# Designing an antibody against a Clostridium VanZ-like domain-containing protein

Target sequence: MNKKLKWFLLIAWMCIIFWFSHQPSIQSDEQSYLVISMLRTIGINFNGIFGELSNFIIRKLGHFTEYFILYILFYNVLKEYFKFKSSILLSIVFVFLYACSDEFHQLFVIGREGSIKDVILDTSGGMMGMLIVYIKNKIKYVSTL

Starting antibody Fv, numbered sequentially along each chain: VH: QVQLVQSGAEVKKPGSSVKVSCKASGGDILEYRISWVRQAPGQGLEWMGWILLFVESRNYAQKFQGRVIITADESSNTAYMELNSLKSEDTAVYYCAKIDLGLLSEDDGDDRTELDIWGQGTMVTVSS VL: DIVLTQTPLSLPVSLGDQASISCRSSQSVVDSNGNNYLHWYLQKPGQSPKLLIYKASNRASGVPDRFSGSGSGTDFTLKISRVEAEDLGVYFCSQVVSKTTYTFGAGTKLELK

Predicted starting complex, target first:
């Protein structure tokens, strides 16, 4: 995959995350409900499993997944310019900084609140991405033995 | 551009030990398999062993098993080869060389085994 | 116990000649994907070895296209289409047993007549 495509995917995903964070709380709730309804149509009764917490859990899974993907995209760009250790560490730093900026932005969106807990959640999504990248490369190196 | 810079020439007495360093510049030793190869005067190349620091794995040629210790230090970006119980037959130029295993590559089907960059060599002379 | 036999051990040439160096392995060095783990190195007088050809036929970065490698399995050839003064030195083939242990051929000295 070439450098231009890697940069495009990263910037596009950052814009998508910003767009979702810009939505008022009512529209975000509707998006979470839509996801729950889609799961039901494929046979997953999310409301039956989690009850009143379904919307909360979907929103948290969304945040985690957004920042997991964001980490992968940061890493794919940064590995073009930096060595492995630097690429891994800079990617999680940029995920954290973007999560901070995203929560700061939410202070200005109707019905939404900035929260340190959401930064921790978002960064944990990035940490999962970091773990996957690290394990994938460990396995690749072990296979050369 | 990656470069491997080795420590200077050494003169040793039989029965002693030598430790040759190999510092990587322009690259990260964590990402490389570092091999040690020696060449006695007028002779061919003889592989001694390698270290792959990322997974903390080592392999030694049977001839040197028990006498060679290959290590690396990530913080100094330096690999080391220590050869113990030196004999006059150990008089040689000692090279470090690297394999870039392509940590940054998405190509999982293509194992690299070639020694793409070599150090300048370290002459070790064993004499009384 | 893989042995690499290089022939000839000494190859006198005139500048501009074509040169051909053979490397024979006692066991196949090809993997299930068709990759031949045989590599060629040149050691110029007073210098460390330098990679020329990897995986039998691929030129390393900066290697002129007058160098070509061919062969598969057990029989490999390095060809130089027009020998230049900078090509003089000792050529080594190498292979990797189980991708982790290395064997070198004895070397072929390319020298002026």
């Amino acid at each position: 995959m070439n450098k231009k495509l890697k940069w495009f995917l990263l910037i596009a995903w950052m814009c998508i995350i910003f767009w979702f964070s810009h939505q008022p709380s009512i529209q975000s709730d509707e998006q979470s409900y839509l996801v729950i309804s889609m799961l039901r149509t494929i046979g997953i009764n999310f409301n039956g499993i989690f009850g009143e917490l379904s919307n909360f859990i979907i929103r948290k899974l969304g945040h985690f997944t957004e920042y997991f993907i964001l980490y992968i995209l940061f890493y794919n760009v940064l590995k073009e310019y930096f060595k492995f250790k630097s690429s891994i560490l800079l990617s999680i730093v940029f995920v954290f900084l973007y999560a901070c900026s995203d929560e700061f932005h939410q202070l200005f969106v109707i019905g939404r609140e900035g929260s340190i807990k959401d930064v921790i959640l978002d960064t944990s999504g990035g940490m999962m991405g970091m773990l996957i990248v690290y394990i994938k490369n460990k396995i690749k190196y072990v296979s050369t033995l | 551009q990656v470069q491997l810079v080795q420590s200077g020439a050494e003169v040793k007495k039989p029965g002693s030990s030598v430790k040759v360093s190999c510092k990587a510049s322009g690259g990260d030793i964590l990402e490389y398999r570092i091999s040690w190869v020696r060449q006695a005067p007028g002779q061919g190349l003889e592989w001694m062993g390698w270290i792959l620091l990322f997974v903390e794995s080592r392999n030694y040629a049977q001839k040197f098993q028990g006498r060679v210790i290959i290590t690396a230090d990530e913080s100094s970006n330096t690999a080391y080869m220590e050869l113990n119980s030196l004999k006059s037959e150990d008089t040689a130029v000692y090279y470090c060389a690297k394999i870039d295993l392509g940590l940054l590559s998405e190509d999982d089907g293509d194992d690299r085994t070639e020694l793409d960059i070599w150090g300048q060599g370290t002459m070790v002379t064993v004499s009384s | 116990d893989i042995v690499l036999t290089q022939t000839p051990l000494s190859l006198p040439v005139s500048l501009g000649d074509q040169a051909s160096i053979s490397c024979r392995s006692s066991q196949s060095v090809v993997d299930s994907n068709g990759n031949n783990y045989l590599h060629w190195y040149l050691q110029k007088p007073g210098q460390s070895p330098k990679l020329l050809i990897y995986k039998a036929s691929n030129r390393a970065s900066g290697v002129p296209d007058r160098f070509s490698g061919s062969g598969s399995g057990t029989d490999f050839t390095l060809k130089i289409s027009r020998v230049e003064a900078e090509d003089l030195g000792v050529y080594f083939c190498s292979q990797v047993v189980s991708k982790t242990t290395y064997t070198f051929g004895a070397g072929t000295k390319l020298e002026l007549k």

All structures and binding changes described here are computed predictions, not laboratory observations.

## 1. Heavy position 57

Is binding lost with heavy p.Ser57Lys? No, it is predicted to be preserved, and the starting design remains the incumbent, the best so far.

Ser57, in CDR-H2, rests against target Leu145, and lysine does the same. The longer, charged side chain finds no additional partner, which may be why it changes so little.

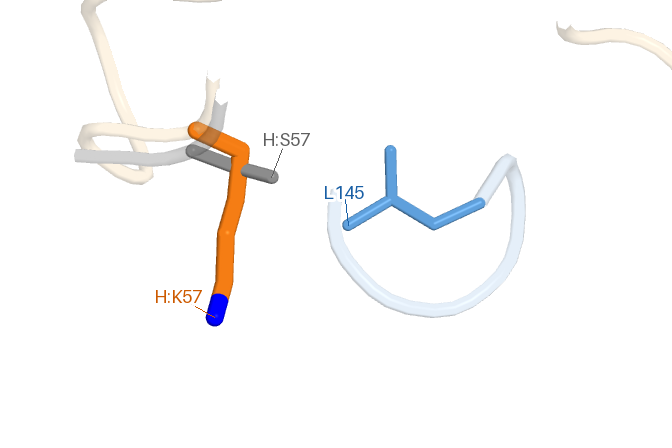
Heavy p.Ser57Lys beside target Leu145, with the old side chain in gray, the new one in orange and the target in blue. The close-ups each come from a single predicted structure, whose polar contacts are dashed; a bond that most other predictions lack is treated as absent in the text.

## 2. Light position 99

How does light p.Lys99Tyr change affinity for the target? The prediction is a steep drop, so lysine stays.

Lys99, in CDR-L3, only grazes target Thr144. With tyrosine, no reliable bound arrangement emerges. A rigid ring may fit poorly where a flexible chain sat, but so faint an original contact cannot explain the size of the loss.

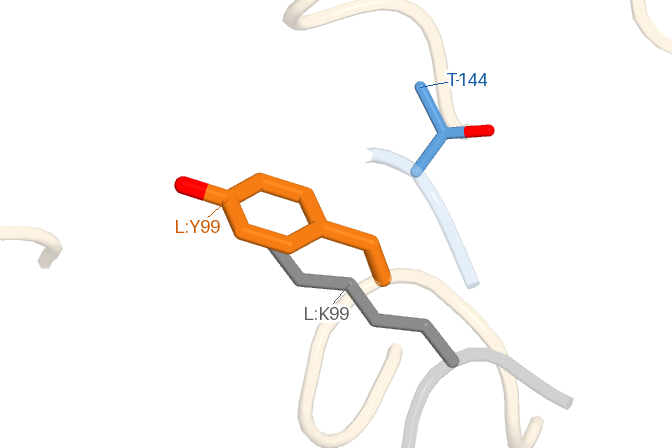
Heavy and light chain partner Thr144 of the target, shown with light p.Lys99Tyr.

## 3. Heavy positions 58 and 111

Is binding diminished in the heavy p.Arg58Thr/p.Asp111Ser variant? No, predicted binding is enhanced, and this becomes the incumbent.

Position 58, in CDR-H2, has no lasting target contact as either residue. In CDR-H3, Asp111 brushes target Thr144, while serine makes no stable contact. Elsewhere, the heavy Leu103 backbone gains a hydrogen bond to target Lys140, and heavy Phe54 leaves target Tyr134. The benefit may come indirectly from how the loops settle, and neither mutation can be credited alone.

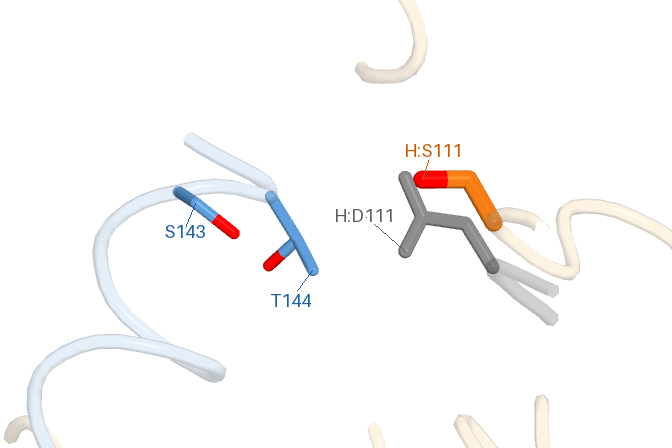
Heavy p.Asp111Ser with target Ser143 and Thr144.

## 4. Heavy position 31

Is binding lost with heavy p.Glu31Arg? No, the model predicts a gain, and arginine joins the incumbent.

This CDR-H1 residue hydrogen-bonds through its backbone to target Tyr141 both before and after. The differences lie around it: the heavy Leu101 and Gly102 backbones gain hydrogen bonds to target Lys140, and heavy Phe54 returns to target Tyr134. Meanwhile, heavy Leu103 loses its packing against target Lys140 and Tyr141, and heavy Leu104 leaves target Phe84.

Simple charge attraction is an unlikely explanation, since this part of the target is rich in lysine. Arginine may instead help CDR-H3 seat differently.

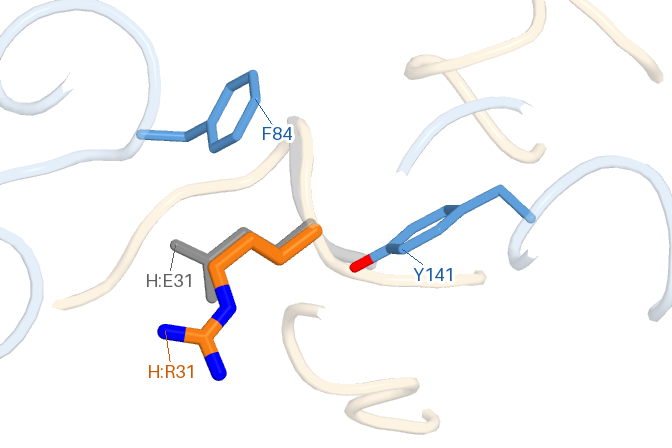
Heavy p.Glu31Arg with target Phe84 and Tyr141.

## 5. Heavy position 103

How does heavy p.Leu103Asp change affinity for the target? It is predicted to raise it, and the mutation is carried forward.

Leu103, in CDR-H3, lies against target Phe84 and Asn137. Aspartate instead contacts target Tyr75 and Lys79, forming a hydrogen bond with the first and a salt bridge with the second, while its backbone bonds to target Lys140. A carboxylate suits this pairing of a hydroxyl and a positive charge.

Heavy Arg31 now lies against target Phe84 and hydrogen-bonds to target Tyr75 and Asn137, taking over leucine's former partners. This polar network plausibly outweighs the losses: the heavy Arg31 and Gly102 backbone bonds to target Tyr141 and Lys140, respectively, and heavy Leu30's contact with target Phe84.

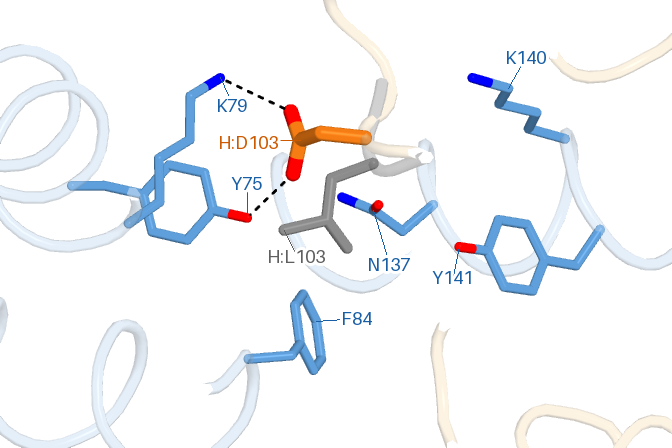
Heavy p.Leu103Asp with target Tyr75, Lys79, Phe84, Asn137, Lys140 and Tyr141.

## 6. Heavy position 57

Is binding diminished when heavy p.Ser57Lys is tried on the present incumbent? No, predicted binding is about the same, and serine is retained.

Both residues again touch target Leu145. Heavy Leu104 trades target Val133 and Asn137 for Lys140, and heavy Glu106 approaches the like-charged target Glu80, with little net effect. Lysine thus appears tolerated but unhelpful in both backgrounds.

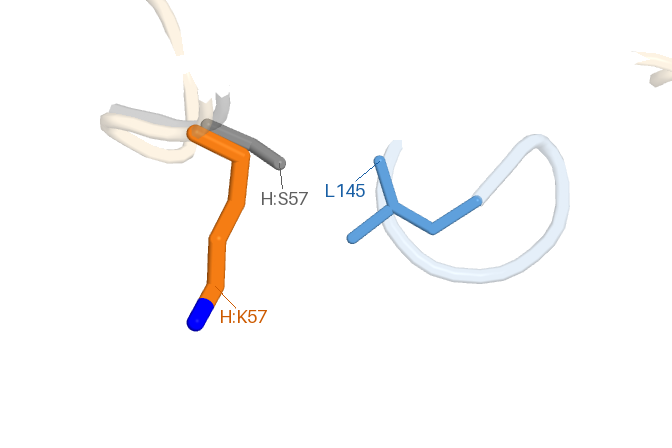
Heavy p.Ser57Lys with target Leu145.

## 7. Heavy positions 106 and 111

Is binding lost with heavy p.Glu106Asp/p.Ser111Val? No, it is expected to hold, and the incumbent is unchanged.

Both positions are in CDR-H3. Glu106 bonds through its backbone to target Lys140, whereas the shorter aspartate keeps no regular contact. Position 111 engages the target as neither serine nor valine. Heavy Leu104 also slips off target Val133, so that contact and the backbone bond both look dispensable here.

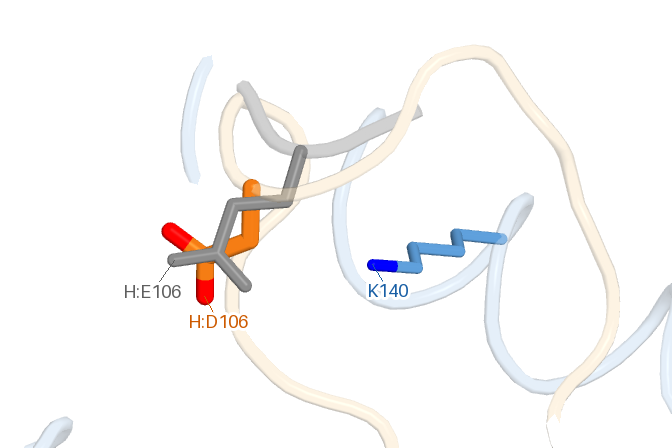
Heavy p.Glu106Asp with target Lys140.

## 8. Heavy positions 28 and 57

How does heavy p.Asp28Thr/p.Ser57Ile change affinity for the target? It lowers the predicted affinity, and the pair is dropped.

Asp28, in CDR-H1, sits against target Lys83 and hydrogen-bonds to the backbone of target Phe84. Threonine keeps neither contact, while Ile57 still touches target Leu145. The antibody shifts: heavy Arg31 leaves target Tyr75 and Phe84 for a salt bridge with target Glu80, close to the like-charged target Lys6. Heavy Leu30 moves from target Lys85 to Lys83.

Losing the aspartate anchor is a plausible cause, but the branched isoleucine could also contribute.

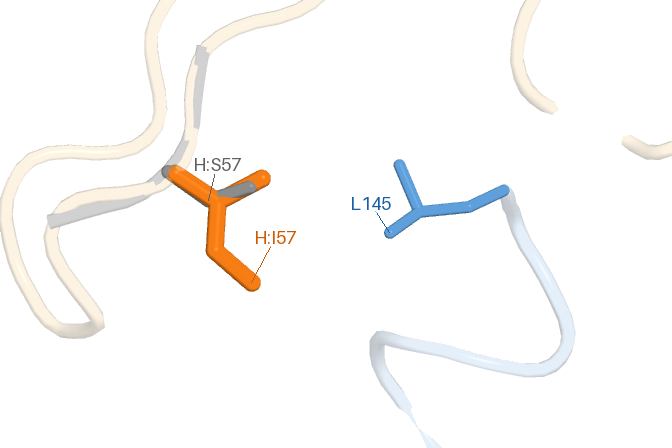
Heavy p.Ser57Ile with target Leu145, the old binder overlaid on the new pose.

## 9. Heavy position 52

Is binding diminished in the heavy p.Leu52His variant? Yes, predicted binding is greatly diminished, so leucine stays.

Leu52, in CDR-H2, presses against target Tyr141, as does histidine. Heavy Arg33 gains packing with target Thr144, and heavy Phe54 loses target Asn137. These small changes hardly account for the drop. A polar, flat ring may simply be a poor substitute for leucine's hydrophobic surface beside the tyrosine.

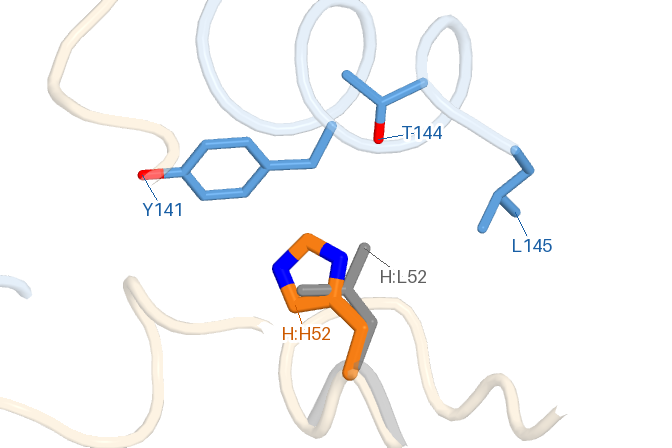
Heavy p.Leu52His with target Tyr141, Thr144 and Leu145.

## 10. Heavy position 102

Is binding lost with heavy p.Gly102Tyr? Yes, modelled binding declines, and glycine is kept.

Gly102, in CDR-H3, makes a backbone hydrogen bond to target Tyr141. Tyrosine gives this up and leans on target Lys79. Heavy Arg31 also loses its bonds to target Asn137 and Tyr141, and heavy Leu101 its backbone bond to target Lys140. Having no side chain probably lets glycine bring the loop close enough to support this network.

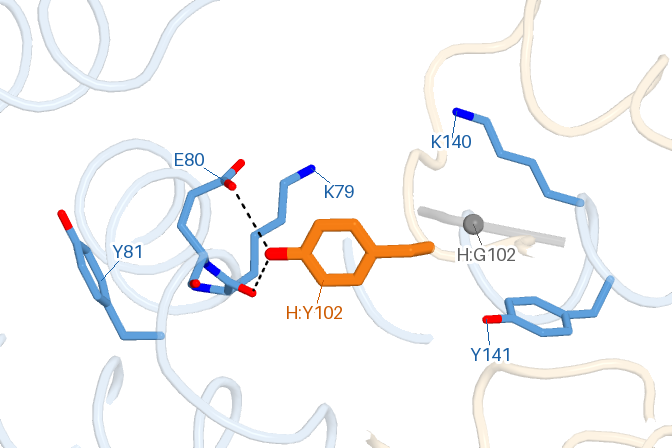
Heavy p.Gly102Tyr with target Lys79, Glu80, Tyr81, Lys140 and Tyr141.

## 11. Heavy position 27

How does heavy p.Gly27Thr change affinity for the target? The computed affinity falls sharply, and the incumbent stands.

Either residue at this CDR-H1 position only skims target Lys83. Yet heavy Arg31 loses its hydrogen bonds to target Asn137 and Tyr141, and heavy Val55 leaves that tyrosine. Glycine can adopt backbone angles that threonine resists, so the mutation may reshape the loop carrying Arg31.

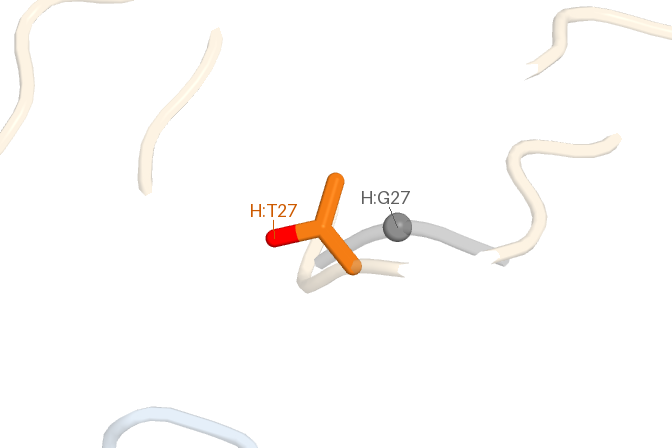
Heavy p.Gly27Thr, with no target residue near enough to draw.

## 12. Heavy position 31

Is binding diminished in the heavy p.Arg31Asp variant? Yes, by a wide margin in the prediction, so arginine remains.

Arg31 now hydrogen-bonds to target Tyr75, Asn137 and Tyr141 and lies against target Phe84. Aspartate retains only a bond to Tyr141. Heavy Val55 also loses target Leu145, heavy Gly102 its bond to target Tyr141, and heavy Asp103 its packing with target Tyr75.

Arginine has now outperformed both acidic residues, suggesting that this site suits a long hydrogen-bond donor. Aspartate might also repel heavy Asp103, which approaches the same Tyr75.

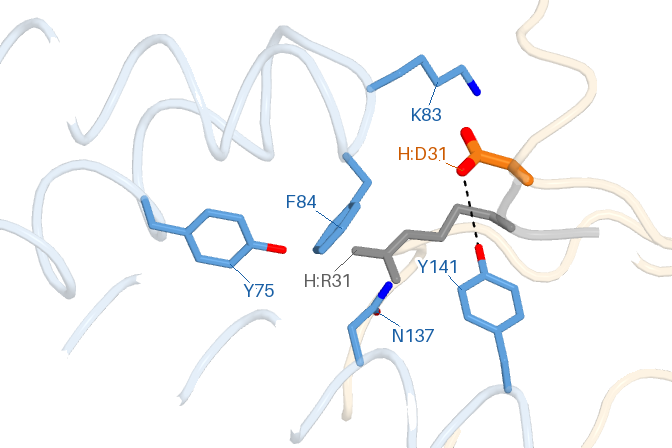
Heavy p.Arg31Asp with target Tyr75, Lys83, Phe84, Asn137 and Tyr141.

## 13. Heavy position 109

Is binding lost with heavy p.Gly109Asp? No, it is predicted to stay about level, and the mutation is not adopted.

Gly109, in CDR-H3, makes only glancing contact with target Lys140. Aspartate forms no persistent contact at all. An acid near a lysine does not guarantee a salt bridge, since the side chain must also point toward it.

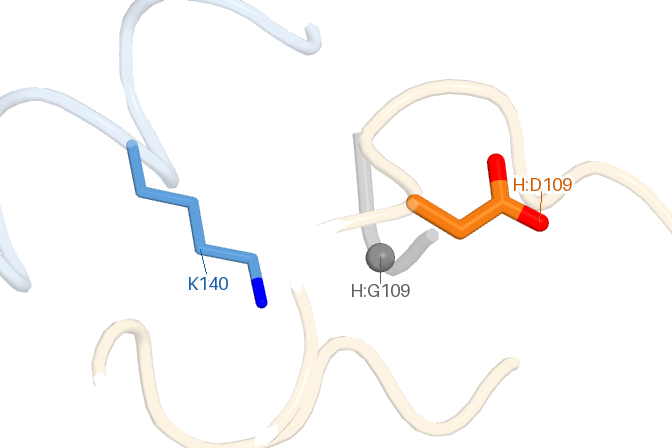
Heavy p.Gly109Asp with target Lys140.

## 14. Heavy positions 55 and 104

How does heavy p.Val55Trp/p.Leu104Asn change affinity for the target? A large loss is predicted, and the incumbent holds.

Val55, in CDR-H2, nestles against target Tyr141, Val142 and Leu145. Leu104, in CDR-H3, covers target Val133, Lys136 and Asn137. The variant yields no dependable pose. Tryptophan may crowd the first patch and asparagine may be too polar for the second, but their effects cannot be separated.

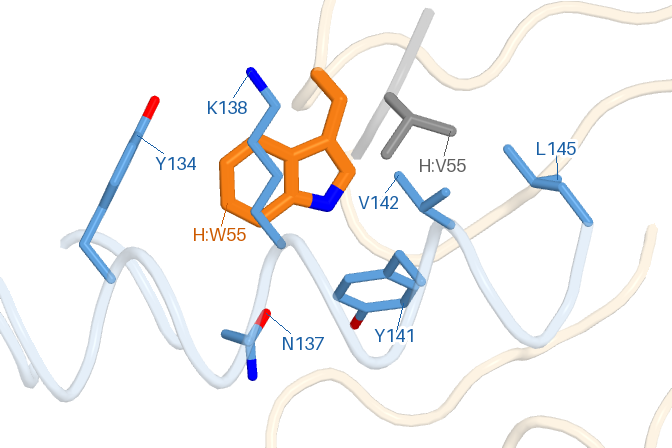
Heavy p.Val55Trp with target Tyr134, Asn137, Lys138, Tyr141, Val142 and Leu145.

## The resulting design

The best design is the incumbent from round 5, carrying heavy p.Glu31Arg/p.Arg58Thr/p.Leu103Asp/p.Asp111Ser. Its predicted binding is far better than the start's, with moderate confidence in the modelled interface.

Final sequence: VH: QVQLVQSGAEVKKPGSSVKVSCKASGGDILRYRISWVRQAPGQGLEWMGWILLFVESTNYAQKFQGRVIITADESSNTAYMELNSLKSEDTAVYYCAKIDLGDLSEDDGDSRTELDIWGQGTMVTVSS VL: DIVLTQTPLSLPVSLGDQASISCRSSQSVVDSNGNNYLHWYLQKPGQSPKLLIYKASNRASGVPDRFSGSGSGTDFTLKISRVEAEDLGVYFCSQVVSKTTYTFGAGTKLELK

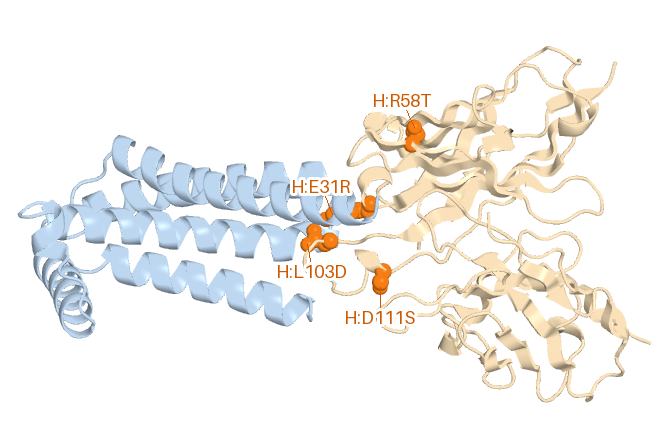
The whole final complex, with the target in pale blue, the binder in pale orange and side chains that differ from the start as orange spheres.

## What this target wants

The predictions favor a polar network beside a hydrophobic patch, both supplied by the heavy chain. The network uses a long donor, heavy Arg31, to reach target Tyr75, Asn137 and Tyr141, and a short acid, heavy Asp103, to meet target Tyr75 and Lys79. The CDR-H3 backbone adds bonds to target Lys140 and Tyr141.

Hydrophobic heavy Leu52, Phe54, Val55 and Leu101 surround target Tyr141, while heavy Leu104 lies along the same helix. At the edges, heavy Asp28 holds target Lys83 and Phe84, heavy Glu74 pairs with target Lys85, heavy Arg33 bonds to target Thr144, and heavy Trp50 meets target Leu145. Of these four, only Asp28 is varied, and never alone.

The predictions also favor keeping heavy Gly27 and Gly102, and avoiding acids at heavy 31, histidine at heavy 52, tyrosine at light 99, and the paired changes tried at heavy 28/57 and 55/104. Lysine at heavy 57 and aspartate at heavy 109 are tolerated, but added charge without a well-placed partner brings no predicted gain at either position.